A histidine sat amid the leucines and alanines of the binding site on Prp, a ribosomal processing cysteine protease from Bacillota. With a phenylalanine beside it and a glycine one helical turn away, it formed part of a largely nonpolar surface, against which a 90-residue minibinder laid two helices.

Target sequence: MIRAEFFTFSDGESAGFRVSGHSGAGEAGYDIVCAAVSSAAYLVANAITDVAGIKASVHVKDGDMDCKIAPEDAEACAVLLKGLRFHLMALSRQYPQNIQIIDTEV

Starting binder sequence: SSEELREIILGKVIYAAYKAGRTYAEMEEGDASERERAVARIKVRMYALLIKLLREEVGEEVADRARREVFRKNPDLERYRGRVRELVEQ

Co-folded model of the target and the binder:
């Protein structure tokens, strides 16, 4: 199951995300969900860092990716992080056995 | 400014959306697997969602300007507007 964790600051503003997966090799739909989640996560991280020029903390290794922003950047990134969350929520409704959405206060 | 930044991001997302729409159209005409087509469709839906959200932030006039600029620079992509709209409305 893929885990898509969305971080929020104490005031409710978006603080970033982490996507990680356990090996689900052989399950139907898993390859589709992995590819879709990776694509969306990279799009949003690149929009924050390369397009918006915001210095986000981005770590990528072996099926685990996180992107975290500072509180002063929350307003500028809000629409992108909200869009990612809405998209992955819709994906989790289509593939409920393959992806889980988690909200975490930081 | 934050509004200028959102317009720049919107332009990049619109460009990406129509390129993805072209890729999806090419897959329907070719030998792409059902898995490949499903991933491409999901990509188009993600871009379309971001366009919708950014359009709500910047307003219709700014969003239309960003879209016109993308098609002015990339006239061959305009033909895929219908394909992208179809995928969004599913």
């Amino acid at each position: 199951m893929i885990r898509a964790e969305f971080f929020t600051f104490s005031d409710g503003e978006s603080a970033g995300f982490r996507v990680s997966g356990h090996s689900g090799a052989g399950e139907a739909g898993y390859d589709i969900v992995c590819a879709a989640v990776s694509s969306a996560a990279y799009l949003v991280a690149n929009a924050i860092t390369d397009v918006a020029g915001i210095k986000a903390s981005v770590h990528v290794k072996d099926g685990d990716m996180d992107c975290k922003i500072a509180p002063e950047d929350a307003e500028a990134c809000a629409v992108l992080l909200k869009g990612l969350r809405f998209h992955l929520m819709a994906l989790s409704r289509q593939y409920p056995q393959n992806i889980q959405i988690i909200d975490t206060e930081v | 400014s934050s509004e200028e930044l959102r317009e720049i991001i919107l332009g990049k997302v619109i460009y990406a959306a129509y390129k993805a729409g072209r890729t999806y159209a090419e897959m329907e005409e070719g030998d792409a697997s059902e898995r490949e087509r499903a991933v491409a469709r999901i990509k188009v839906r993600m871009y379309a969602l971001l366009i919708k959200l950014l359009r709500e932030e910047v307003g219709e006039e700014v969003a239309d300007r960003a879209r016109r600029e993308v098609f002015r620079k990339n006239p061959d992509l305009e033909r895929y507007r219908g394909r992208v709209r179809e995928l969004v409305e599913q």

All structures and binding outcomes here were computed from models of the two proteins together, not measured.

The binder's second helix supplied most of the interface. Its Met46 and Leu49 flanked that histidine, target His87, while its Arg35 paired with target Asp31 at one end and its Leu54 and Glu57 met target Val79 at the other. The first helix lay over target Val51 and Ala52. Each variant was made by mutating the template, the best binder so far, which was initially the starting design.

The first variant combined Leu54→Asn and Glu57→Lys, replacing two residues that rested on target Val79. Computation placed it far below the template. No reliable bound arrangement emerged, so its contacts were unknown. Asparagine may have been too polar to cover the valine, but the charge reversal could also have contributed.

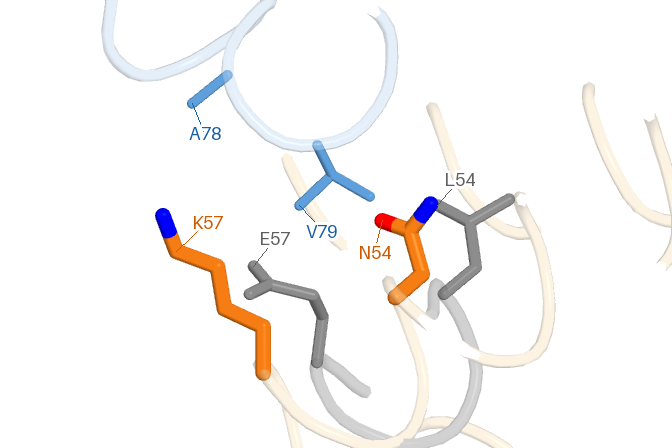
Binder mutations Leu54→Asn and Glu57→Lys beside target Ala78 and Val79, with old side chains in gray, new ones in orange and target residues in blue. Here and below, any dashes link polar atoms that lie close in one sampled model; the text follows the consensus of the predictions, so the two can differ.

Leu5→Ala, Ala38→Arg and Met46→Asn came next. Leu5 had touched target Ala52, Ala38 had faced target Ile32, and Met46 had reached among target Ala40, Leu43, Leu84 and His87. These mutations presumably made the binder far inferior to the template, and its position on the target was uncertain. Burying an amide in a mostly nonpolar pocket was one plausible cost, and fitting arginine into an alanine's space another.

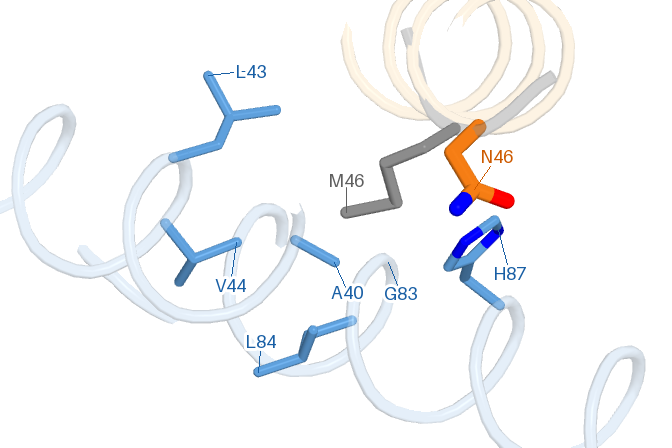
Met46→Asn, overlaid on the template's pose, among target Ala40, Leu43, Leu84 and His87.

Arg35→Ser changed a residue that formed a salt bridge with target Asp31 and leaned on target Ile32. Engagement with the target was predicted to be severely impaired. Serine still touched Ile32, but the salt bridge was gone, suggesting that the charge pair was the valuable part of arginine's contribution.

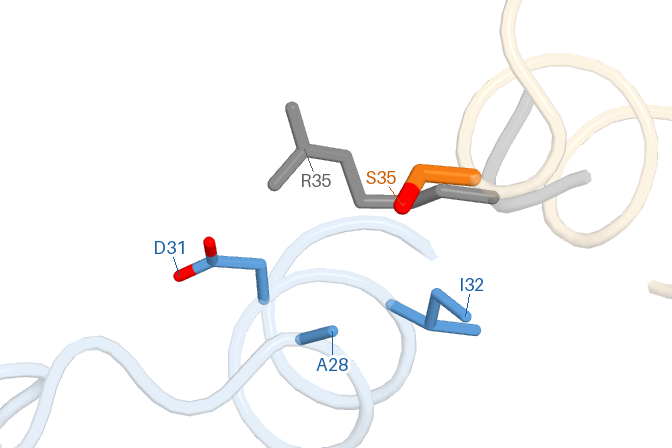
Arg35→Ser near target Asp31 and Ile32.

Another variant joined Leu5→Tyr, Leu49→Val and Leu50→Ala. On the target, Leu5 had met Ala52, Leu49 had covered Gly83, Phe86 and His87, and Leu50 had contacted Leu43, Leu80 and Gly83. The binder ended up with much weaker predicted binding and could not be placed with confidence. Glycine leaves a hollow in a helix surface, and shortening both leucines around it may have left that hollow unfilled, although the tyrosine's effect could not be separated.

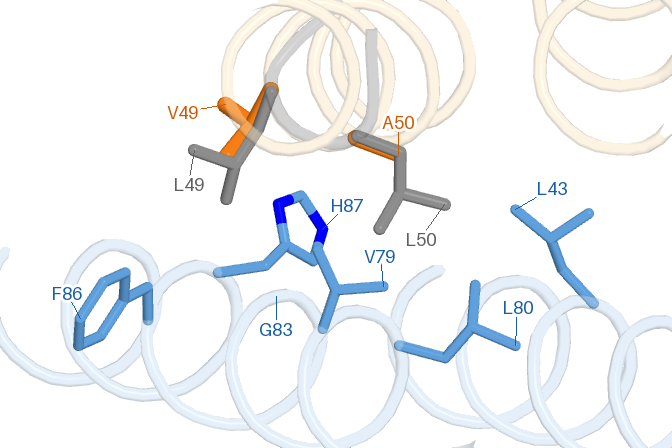
Leu49→Val and Leu50→Ala, overlaid on the template's pose, against target Leu80, Gly83, Phe86 and His87.

Ala38→Leu and Leu49→Tyr enlarged the side chains facing target Ile32 and the target's Gly83, Phe86 and His87 patch, respectively. With both in place, the binder was expected to underperform the template by a wide margin. The model settled on no dependable complex, and crowding at either position was a possible cause.

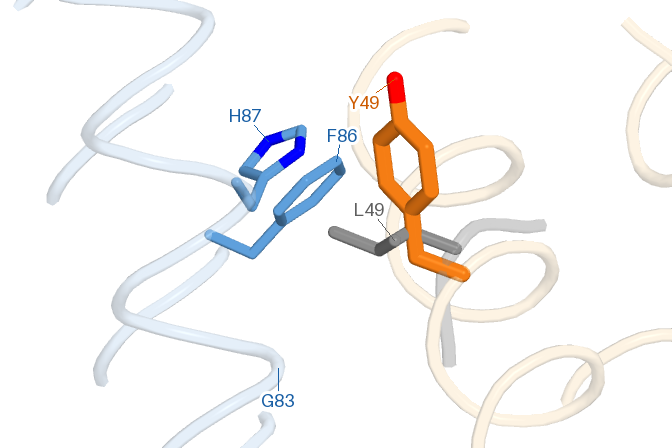
Leu49→Tyr opposite target Gly83, Phe86 and His87.

Ile8→Val, Ile42→Arg and Leu49→Ala were then made together. Ile8 had only grazed target Val51, Ile42 had rested on target Ala36 and Leu91, and Leu49 had covered the patch around target Gly83. The prediction put this variant far beneath the template, with its placement unresolved. A charge on a nonpolar surface and the loss of leucine's bulk were both likely liabilities.

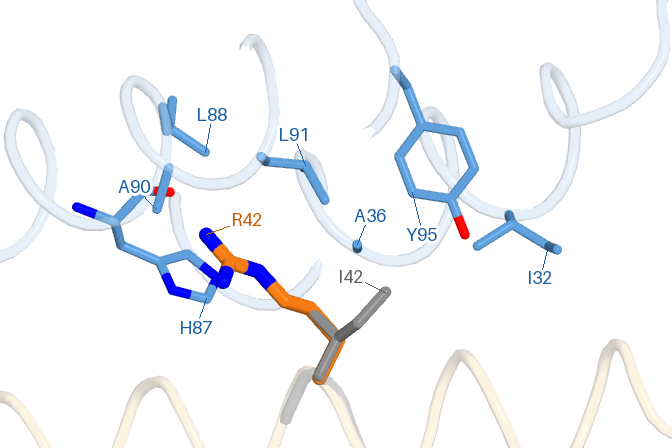
Ile42→Arg, overlaid on the template's pose, near target Ala36, Leu91 and Tyr95.

Leu49→Phe alone altered the contact with target Gly83, Phe86 and His87. In modelled binding it left the design greatly inferior to the template, and no trustworthy contacts could be read. Because phenylalanine is also hydrophobic, the difficulty probably lay in shape: a rigid ring may not fit where leucine did.

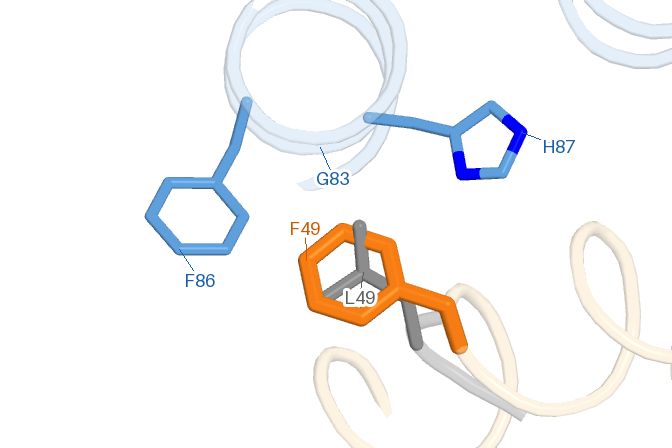
Leu49→Phe beside target Gly83, Phe86 and His87.

Lys12→Trp, Arg35→Glu and Leu50→Val spanned both binder helices. Lys12 had lain on target Val51, Arg35 had paired with target Asp31, and Leu50 had met target Leu43, Leu80 and Gly83. Once the binder took these on, its engagement was expected to be badly impaired. The bound geometry was uncertain, but glutamate could have repelled Asp31, valine offered less reach, and tryptophan demanded more room.

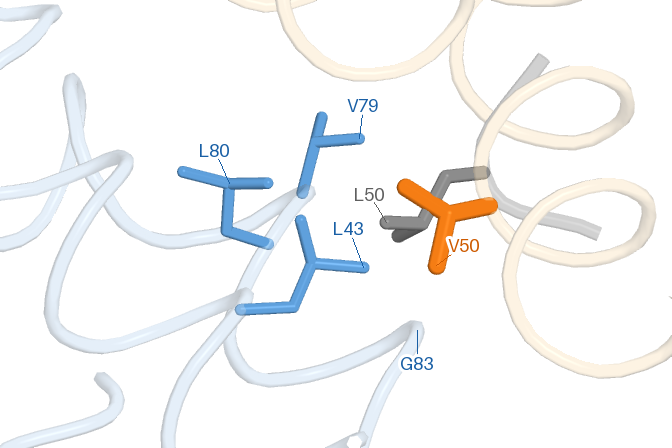
Leu50→Val near target Leu43, Val79, Leu80 and Gly83.

Ile9→Met, Met46→Ile and Glu57→Met followed. Ile9 had contacted target Val51 and Leu80, Met46 had occupied the pocket beside target His87, and Glu57 had touched target Val79. Predicted binding ended up much worse, without a well-defined complex. Isoleucine branches close to the backbone and may have been unable to reach as deeply as methionine, though any of the three mutations could have been responsible.

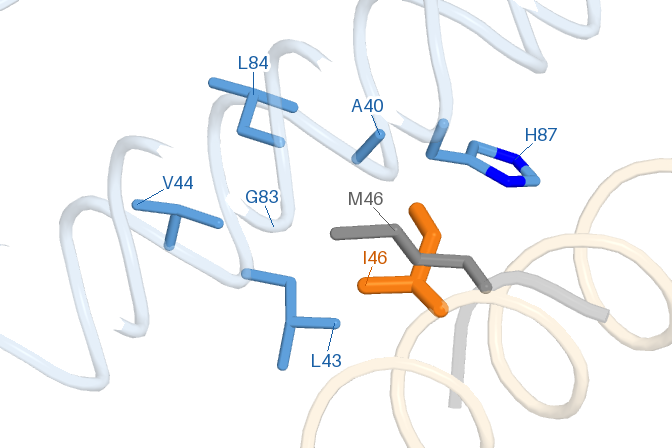
Met46→Ile among target Ala40, Leu43, Val44, Leu84 and His87.

Leu5→Lys put a charge where leucine had touched target Ala52. With it in place, the binder fell far short of the template in the prediction. The lysine lay against target Val51, Ile54 and Ala76, hydrogen-bonded to the backbone of target Gly53 and formed a salt bridge with target Asp73. Binder Ser2 and Arg6 also gained contacts. On the second helix, however, Leu49 lost target Gly83, Leu50 lost target Leu43 and Leu53 lost target Phe86. Gains at the edge had apparently come at the expense of central packing.

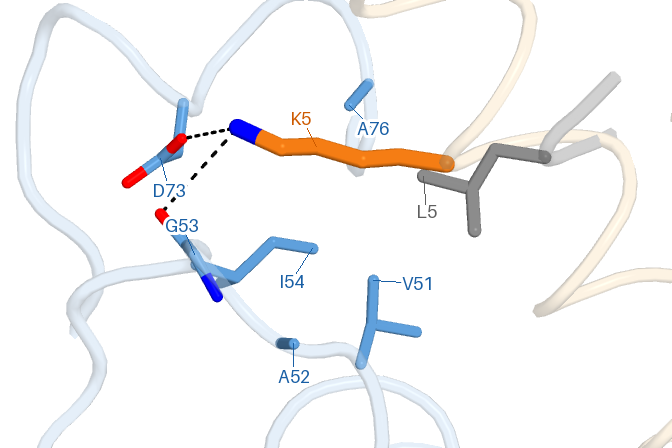
Leu5→Lys beside target Val51, Gly53, Ile54, Asp73 and Ala76.

Lys43→Glu reversed the charge of a residue resting on target Ser39. Computation placed this variant above the template, and it became the new template. Glutamate kept the contact and added a hydrogen bond to Ser39, whose hydroxyl is a natural donor to a carboxylate. Elsewhere, binder Arg45 gained a hydrogen bond to target Gln94, while binder Leu50 lost touch with target Gly83. The new polar interactions probably outweighed that loss.

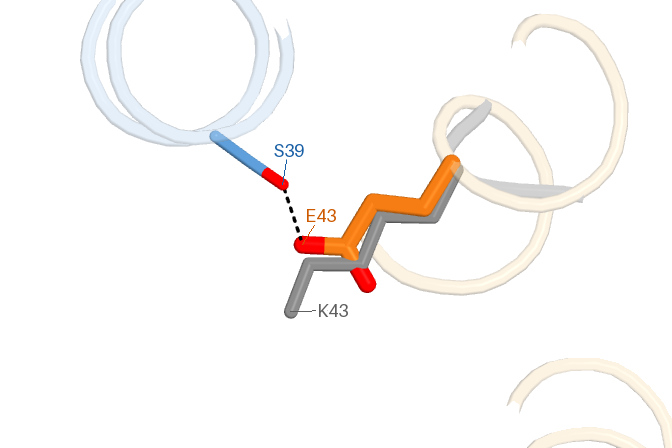
Lys43→Glu next to target Ser39.

On the template now carrying Glu43, Arg35→Asp replaced the partner of target Asp31 and Ile32. This presumably made the binder far inferior. Aspartate formed no salt bridge and scarcely reached Ile32, and the links from binder Arg45 to target Gln94 and from binder Leu50 to target Leu43 disappeared, although Leu50 regained target Gly83. Together with the serine variant, this suggested a preference for a long, positive side chain near Asp31.

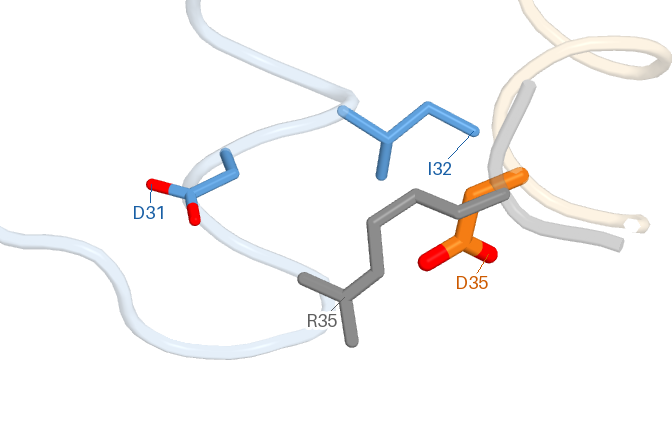
Arg35→Asp facing target Asp31 and Ile32.

Leu5→Phe introduced a ring at the contact with target Ala52. Engagement was predicted to suffer heavily. The ring kept Ala52 and added target Ile54 and Ala76, and binder Leu50 recovered target Gly83. Yet binder Met46 and Leu50 both parted from target Leu43, and binder Arg45 lost its bond to target Gln94. As with lysine here, a local gain may have disturbed the seating of the second helix.

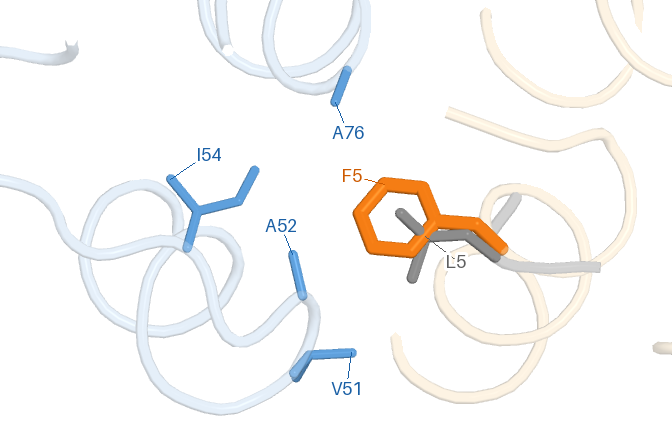
Leu5→Phe near target Ala52, Ile54 and Ala76.

Lys12→Arg and Met46→Phe changed the residue on target Val51 and the one among target Ala40, Leu43, Leu84 and His87. The binder ended up with better predicted binding, and both mutations were carried forward. Phe46 retained methionine's partners and also reached target Val44, consistent with a more completely filled pocket. Arg12 kept Val51 and hydrogen-bonded to target Asn46. Binder Ile9 gained target Ala52, and binder Leu50 exchanged target Leu43 for Gly83. Either mutation, or both, could have produced the improvement.

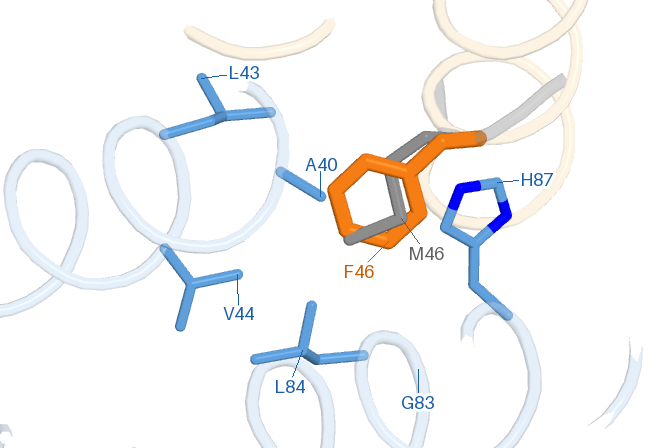
Met46→Phe among target Ala40, Leu43, Val44, Leu84 and His87.

Ile8→Phe and Arg45→Phe replaced a residue now resting on target Val51 and the hydrogen-bond partner of target Gln94. With these rings in place, the binder was computed to underperform the template greatly, and no convincing arrangement was found. Phenylalanine's side chain could not have kept the bond to Gln94, though extra bulk at position 8 might also have mattered.

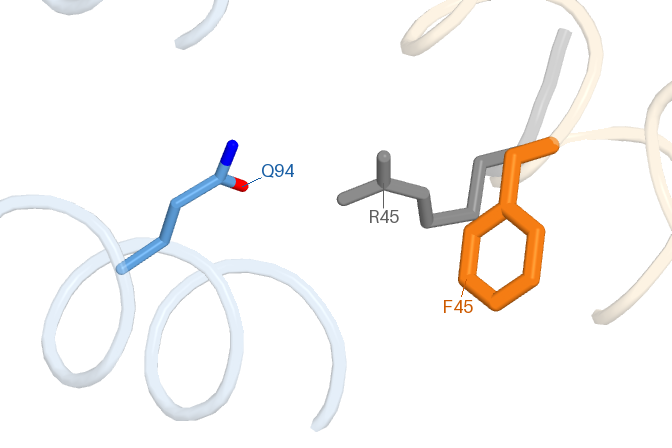
Arg45→Phe, overlaid on the template's pose, beside target Gln94.

Leu5→Met and Phe46→Tyr altered the contact with target Ala52 and the ring lying among target Ala40, Leu43, Val44, Leu84 and His87. The prediction ranked the pair far below the template and left the bound position in doubt. Tyrosine may have buried a hydroxyl without a partner, but position 5 had already proved sensitive, so methionine could not be excluded.

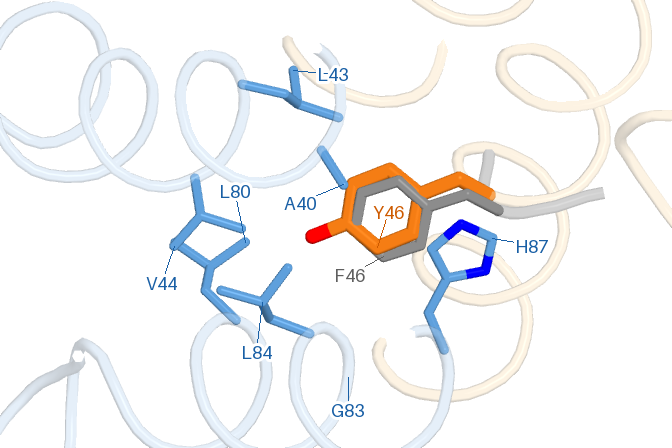
Phe46→Tyr surrounded by target Ala40, Val44, Leu84 and His87.

Leu5→Lys, Ile8→Lys and Leu54→Phe changed residues touching target Ala52, Val51 and Val79, respectively. In modelled binding they made the design superior to the template, and all three were kept. Lys5 contacted target Ala52, Ile54 and Ala76, Lys8 only brushed Val51, and Phe54 spanned target Val79 and Leu80. Binder Ser2 and Arg6 reached Ala76, and Arg6 formed a salt bridge with target Glu75, while binder Phe46 lost target Leu43. Leu5→Lys had fared badly alone on the starting design, so its effect seemed to depend on context. Here binder Leu49 and Leu53 kept their contacts, perhaps because the phenylalanines steadied the second helix, but no variant isolated the cause.

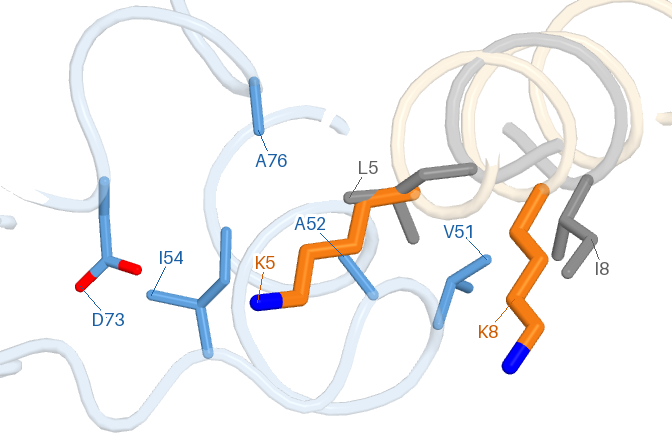
Leu5→Lys and Ile8→Lys near target Val51, Ala52, Ile54 and Ala76.

This variant was the best overall, with far better predicted binding than the starting design. It carried Leu5→Lys, Ile8→Lys, Lys12→Arg, Lys43→Glu, Met46→Phe and Leu54→Phe.

Final binder sequence: SSEEKREKILGRVIYAAYKAGRTYAEMEEGDASERERAVARIEVRFYALLIKLFREEVGEEVADRARREVFRKNPDLERYRGRVRELVEQ

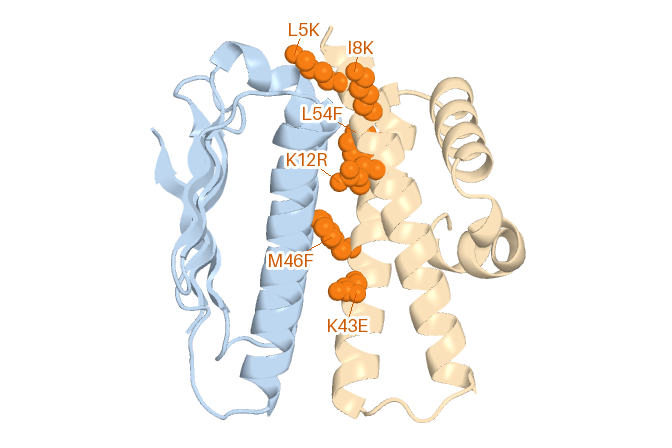
The whole final complex, with the target in pale blue, the binder in pale orange and side chains that differ from the start as orange spheres.

The predictions favored a closely fitted hydrophobic core on the binder's second helix. Position 46 suited a deep-reaching nonpolar side chain, with phenylalanine meeting target Ala40, Val44, Leu84 and His87. Leucines at 49 and 50 covered target Gly83, isoleucine at 42 met target Ala36 and Leu91, and phenylalanine at 54 lay over target Val79 and Leu80.

Around that core, they favored glutamate at binder position 43 for target Ser39, arginine at 45 for target Gln94, and arginine at 6 for target Glu75. Arginine was also preferred at 35, although the final model showed it touching target Asp31 without the earlier salt bridge. Likewise, binder Arg12 kept target Val51 but not its hydrogen bond to target Asn46, so those particular bonds were less certain.

The predictions disfavored short or acidic residues at binder position 35 and an aromatic ring at 49. On the weaker evidence of combined mutations, they also argued against smaller residues at 49 and 50, a charge at 42, and polar or β-branched side chains at 46. New contacts from position 5 accompanied better predicted binding only when the second helix kept nearly all of its hold on the target.